Side-chain recognition between a nanobody and a Streptomyces primase/polymerase

The target was a bifunctional DNA primase/polymerase, possibly a single domain of it: MLPDELTTRDRWVRRSAAKVPLTSAGMAASSTDPQTWSTYKNAAASTVGVGLGFVLSDEDDVVCLDLDHCLNPLTGQLAPWAAAILRDAGATYVEVSPSGDGLHIWGRASVRQGRRIRRPDGTAVEVYGTDRYIAMTGRRHGSCPSLLADLSAVVSKLTA

The starting binder was a 125-residue nanobody: DVQLVESGGGLVQPGGSLRLSCAASGRISDDLTMGWFRQAPGKEREFVVAIIPENNTFDAVSLEGRFTISRDNAKNTVYLQINSLRPEDTAVYYCASKEYPSVGGGPKPREVIYWGQGTLVTVSS

Predicted starting complex, target first:
């Protein structure tokens, strides 16, 4: 189940298999044009494309940490660097990315930072907070809650 | 349902090479991940390697890079190249595939792993 904090926002789009954002009617959508976004209800009822996306906006403090290429898609084993970040994030909503090999960690950061790339030991981590849509899979990682926790400390650590 | 057919197993000498094939048929989704497991006599099935739609791969670290996966998308076929074969590589090799449900795409299939019937690789001195 997706967090209510996301589903009650009217910032939803459909997405194509090529990860192109689409309106619920199949026209081009934009992560910076609110007129192309819809309610969760309308986007979920649409059959356009292959799935949903949620648009990040600076109107709130919702953030997504994008951990790429960290999850074995067949065994579910997590790379040690990603496991450490997940431990630091604590009890918050986490889902598996569309490719099956990454994690999207959702939460709130009290001080928003711009996009960052952190590469300890060759890792790829990005922090998104605005002007970006994130593909939503609903594939919960583990037994995570459907809540957005405060990720300020984790974000501060990754962007230091 | 997805059906998987392995081929290419057989008897090889230590230090040799072998290429296994796995052809997928039936209901194929765009998000299909494929890979290989193996099961030696008296042991549990273990992960070998996987490939995702964007051709990123995951290898079992203990296999020291001797196993390479590749994909032919036109044929829905993956290959396992096994190099520098050792007697401990003797096992039945299984092709596996996995689909994920997508949110907003309806109440369609739960996360399911499909298995082939296996192909035997024997490495004898």
């Amino acid at each position: 189940m997706l967090p209510d904090e996301l589903t009650t926002r009217d910032r939803w789009v459909r997405r194509s298999a090529a990860k192109v954002p689409l309106t619920s009617a199949g026209m081009a959508a934009s992560s910076t044009d609110p007129q192309t976004w819809s309610t969760y209800k309308n986007a979920a009822a649409s059959t356009v494309g292959v799935g949903l996306g949620f648009v990040l906006s600076d109107e709130d403090d919702v953030v997504c940490l994008d951990l790429d290429h960290c999850l074995n898609p067949l065994t579910g084993q997590l790379a040690p660097w990603a496991a450490a970040i997940l431990r630091d994030a604590g009890a918050t909503y986490v889902e598996v990315s569309p490719s099956g090999d990454g994690l999207h960690i959702w939460g709130r950061a009290s001080v928003r930072q711009g996009r960052r790339i952190r590469r300890p030991d060759g890792t790829a981590v990005e922090v998104y907070g605005t002007d970006r849509y994130i593909a939503m899979t609903g594939r919960r990682h583990g037994s995570c809650p459907s809540l957005l926790a405060d990720l300020s400390a984790v974000v501060s650590k990754l962007t230091a | 349902d997805v059906q998987l057919v392995e081929s290419g197993g057989g008897l090889v000498q230590p230090g040799g090479s072998l290429r296994l094939s796995c052809a997928a048929s039936g209901r194929i989704s765009d998000d299909l991940t494929m890979g290989w497991f193996r099961q030696a006599p008296g042991k549990e099935r273990e992960f070998v390697v996987a490939i995702i739609p964007e051709n990123n791969t995951f290898d079992a670290v203990s296999l020291e890079g001797r196993f390479t996966i590749s994909r032919d998308n036109a044929k829905n076929t993956v290959y396992l190249q096994i190099n520098s074969l050792r007697p401990e590589d003797t096992a039945v090799y299984y092709c596996a595939s996995k689909e994920y449900p997508s949110v907003g795409g309806g109440p369609k299939p739960r996360e399911v792993i499909y298995w082939g019937q296996g192909t035997l690789v024997t490495v004898s001195s």

The site centred on the target's P73–L74 loop, which met binder T33, F37, F47, A50 and F58. Nearby, binder Y100 lay against target R139, and binder E54 paired with target K19. Numbering is sequential along each chain, not by an antibody scheme. All structures and effects reported here were computed, not measured. Each variant was compared with its parent, the best design up to then.

1. I52L ranked higher and became the parent. This CDR2 side chain kept its contacts with target P73 and D101 while trading S99 for G100. The isomers differ only in branching, so shape was the probable cause, although the contacts show no obvious gain.

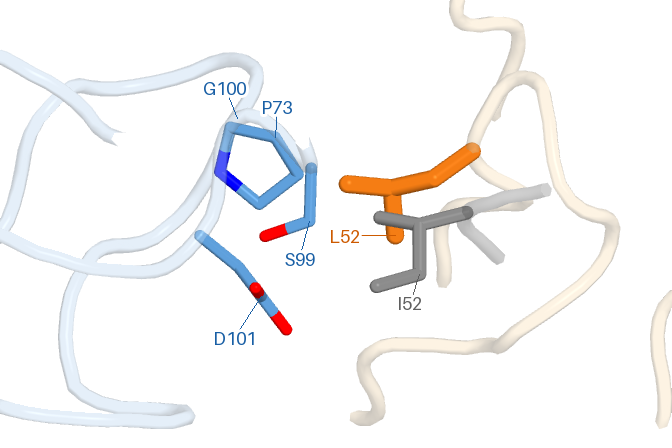
I52L beside target P73, S99, G100 and D101, with the old side chain gray, the new one orange and target residues blue. Throughout, dashed lines are the polar contacts of just the one model drawn; the text follows the consensus of the predictions, so the two can differ.

2. L52T/N56H/V103L was more likely to bind, by the model, and was carried forward. In CDR3, valine had only grazed target V50 and G51, whereas leucine packed against target L2, L52, M136 and T137 and formed backbone hydrogen bonds. Binder H56 reached target H69, and T52 kept only target D101. The larger nonpolar contact plausibly helped, but no substitution was isolated.

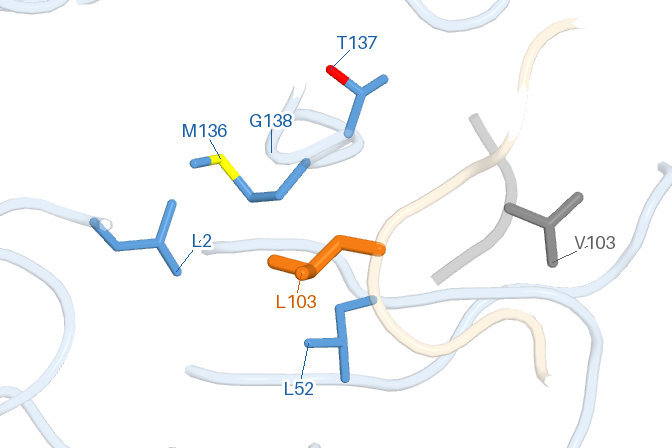
V103L near target L2, L52, M136 and T137, with the old binder laid onto the new pose.

3. G35N/P101E/S102N ranked far lower, with no reliable placement on the target. Binder G35 had skirted target L74, P101 had rested on target R139, and S102 had hydrogen-bonded to target R15. Crowding at position 35 or the loss of proline's rigidity could have contributed.

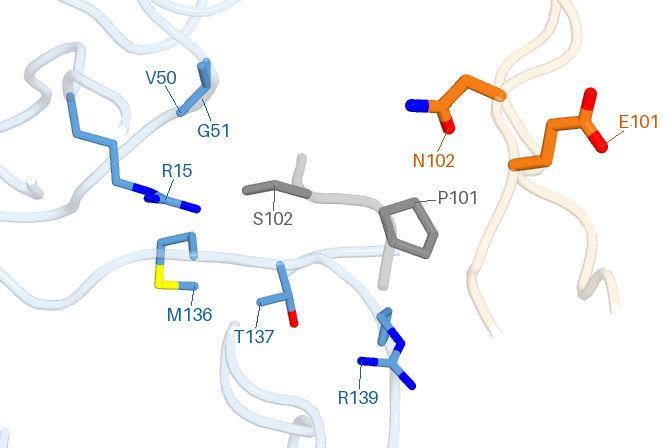
S102N and P101E, superposed on the parent's pose, near target R15, V50 and R139.

4. S102Y left the ranking about level, and the parent stayed. The ring packed against target V50 in place of serine's hydrogen bond to target R15, while binder L103 lost its backbone bond to target T137. Gains and losses may have cancelled.

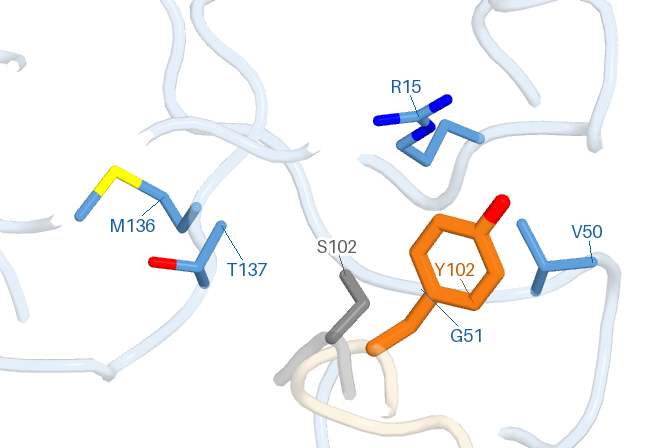
S102Y beside target R15, V50 and G51.

5. K98V/Y100R/G104R was far less likely to bind, by the model, and gave no dependable pose. It removed binder K98's like charge near target R139, but put arginine in place of Y100, which had touched R139 and hydrogen-bonded to the target P73 backbone. Another arginine replaced G104, beside target R14. Repulsion is a reasonable suspect.

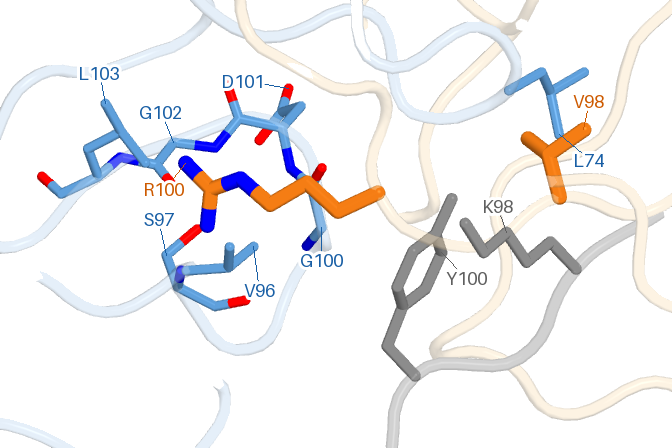
Y100R and K98V, superposed on the parent's pose, near target L74, G100 and D101.

6. G35R/A50F/E111Q ranked far lower, and its position on the target was uncertain. Binder G35 and A50 had both bordered target L74, where large replacements may not fit. The amide at 111 also gave up the charge behind a salt bridge to target R139.

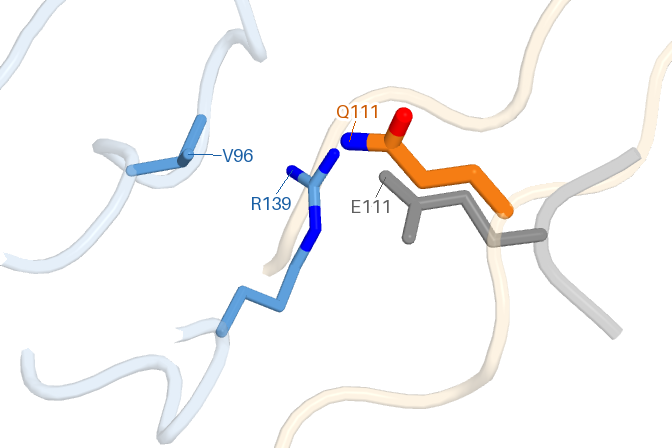
E111Q, superposed on the parent's pose, near target V96 and R139.

7. S102N alone ranked about the same and was not retained. Asparagine hydrogen-bonded to the target V50 backbone instead of to target R15. This substitution by itself therefore seems unlikely to explain variant 3.

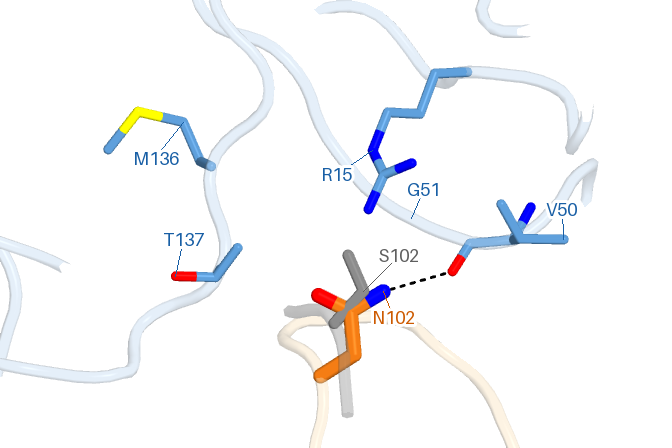
S102N beside target R15, V50 and G51.

8. T33S/F58Y/G104H made little difference to the ranking, so the parent stood. Tyrosine kept phenylalanine's packing and added a hydrogen bond to target D101, while serine held target P73 but released L74. Histidine lacked glycine's backbone bond to target R14, and binder L103 lost its own to target L52, possibly offsetting any gain.

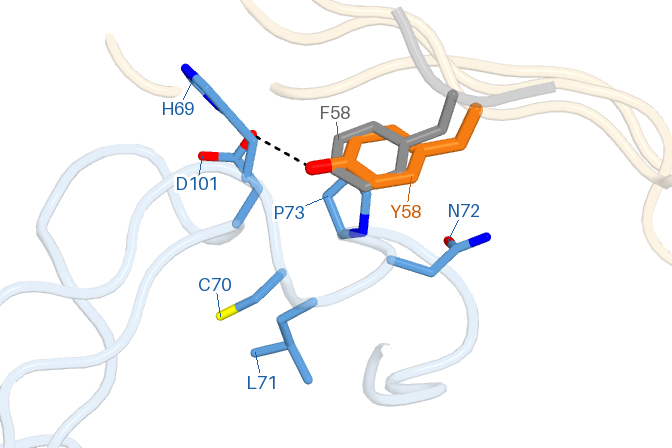
F58Y among target H69, L71, N72, P73 and D101.

9. F58R/S97K/L103P ranked far lower, in a shifted pose. Binder F58 had covered the target's H69–P73 stretch, S97 had grazed target L74, and L103 had filled the patch around target M136. None of the replacements held a stable contact. Proline lacks a backbone NH, which may have disrupted the pairing at 103.

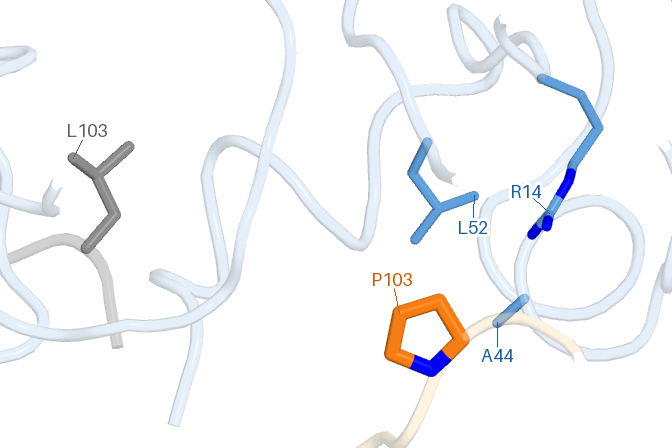
L103P near target R14, A44 and L52, with the old binder laid onto the new pose.

10. With A50M/P101G/G104A, the ranking fell steeply and no convincing complex emerged. Methionine added bulk against target L74, glycine removed the proline ring from target R139, and alanine added a methyl where the backbone met target R14. Crowding or an altered CDR3 shape could account for it.

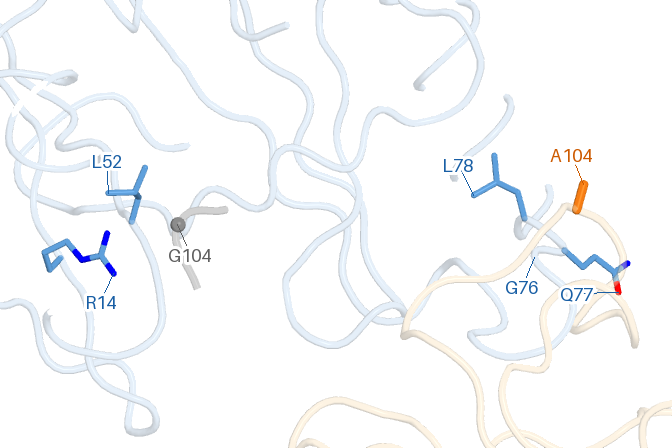
G104A, superposed on the parent's pose, near target R14 and L52.

11. H56R/F58H/G104P was less likely to bind, by the model, despite new polar contacts. Arginine formed salt bridges with target D68 and D101, and histidine hydrogen-bonded to target H69 and D101 but left L71 and N72. Proline traded the bond to target R14 for packing on target L52, M136 and T137, while binder L103 lost target L2 and L52. The lost contacts apparently mattered more.

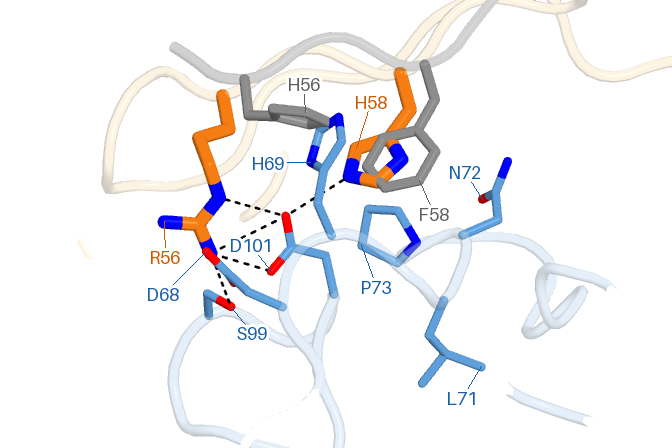
F58H and H56R near target D68, H69, P73 and D101.

12. D30K/T33A/L103F ranked roughly level and was set aside. The pose shifted, and phenylalanine packed against target K19 and P98, away from leucine's patch. Binder A33 kept target P73, and K30 lost aspartate's faint contact with target A17. The new packing may have compensated for the old.

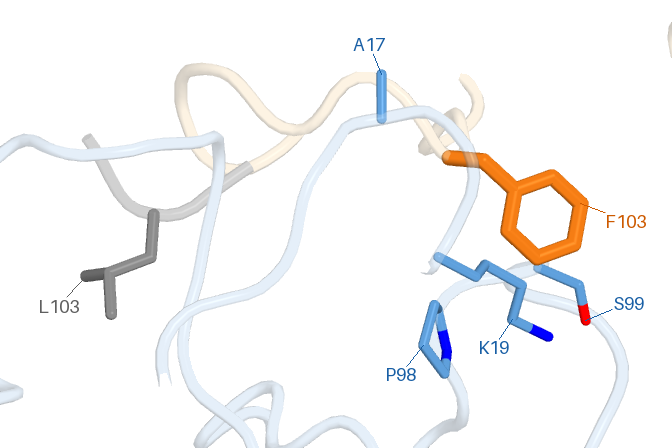
L103F near target A17, K19 and P98, with the old binder laid onto the new pose.

13. T33S/P53K/F58Y ranked higher and replaced the parent. Binder Y58 again hydrogen-bonded to target D101, and S33, though releasing target L74, bonded to the target S99 backbone. Neither residue at 53 made a lasting contact. Relative to variant 8, keeping G104 or an indirect effect of K53 could explain the gain.

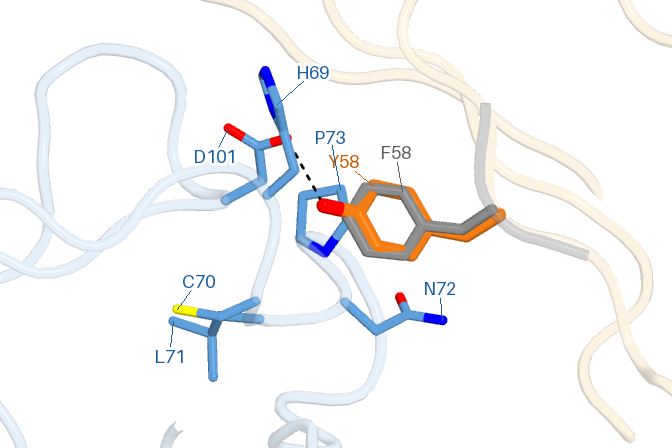
F58Y beside target H69, L71, N72, P73 and D101.

14. A50G/Y58N/G105N ranked far lower and docked differently. Glycine lost alanine's contacts with target P73 and L74, and N58 lay elsewhere, at target R115, I117, T159 and A160. Position 105 stayed out of steady contact. Removing both the ring and the methyl probably loosened the hold on the P73 loop.

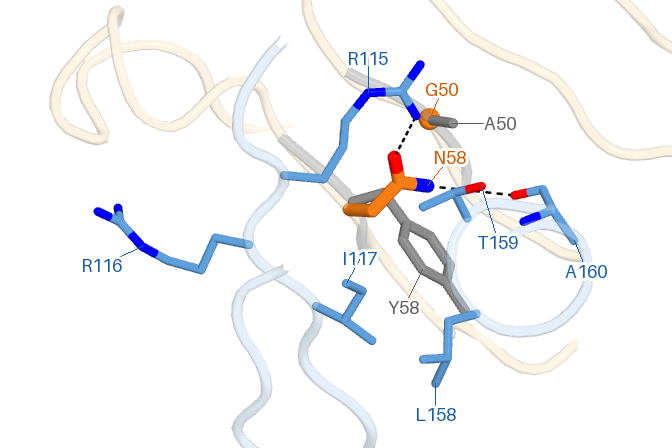
Y58N and A50G near target R115, I117, T159 and A160, with the old binder laid onto the new pose.

15. Y58Q/L103R/I113M ranked about the same and was not kept. It too docked differently, with binder Q58 hydrogen-bonded to target R115 and the backbone of T159 and A160. Binder R103 only brushed target S156, and M113 lost isoleucine's slight contact with target L74. The tie reflected another interface, so it did not show tolerance at the original site.

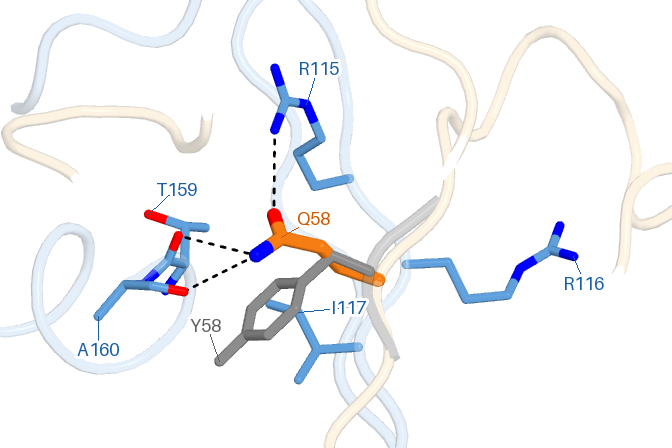
Y58Q near target R115, T159 and A160, with the old binder laid onto the new pose.

The best design was variant 13, which ranked far higher than the start and had a confidently predicted interface. It carried T33S/I52T/P53K/N56H/F58Y/V103L: DVQLVESGGGLVQPGGSLRLSCAASGRISDDLSMGWFRQAPGKEREFVVAITKENHTYDAVSLEGRFTISRDNAKNTVYLQINSLRPEDTAVYYCASKEYPSLGGGPKPREVIYWGQGTLVTVSS

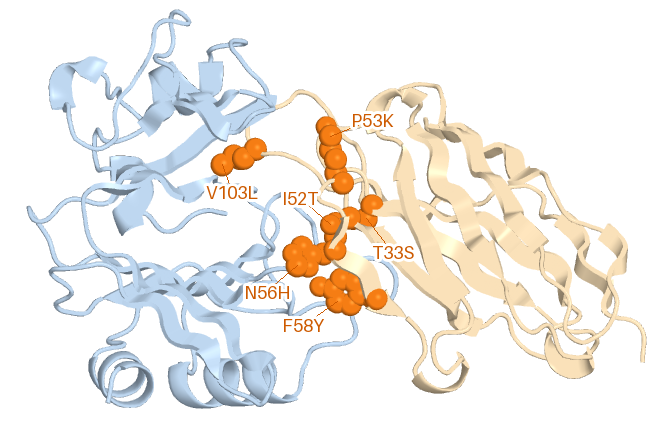
The final complex, with the target pale blue, the binder pale orange and side chains changed from the start as orange spheres.

The predictions favor a binder that surrounds the target's H69–T75 loop with F37, F47, a small A50 and an aromatic ring at 58, where tyrosine can also reach target D101. Serine at 33, threonine at 52 and histidine at 56 suit the polar edge. In CDR3, they favor leucine at 103 against target L2, L52, M136 and T137, glycine at 104 beside target R14, and tyrosine at 100 bonded to the target P73 backbone. Binder E54 and E111 complement target K19 and R139, while position 102 accepts serine, asparagine or tyrosine.

The changes to avoid, though all were tested only in combination, are bulk at 35 or 50, proline at 103 or 104, replacement of P101, and arginine facing target R14 or R139. Every variant without an aromatic ring at 58 left the parent's pose.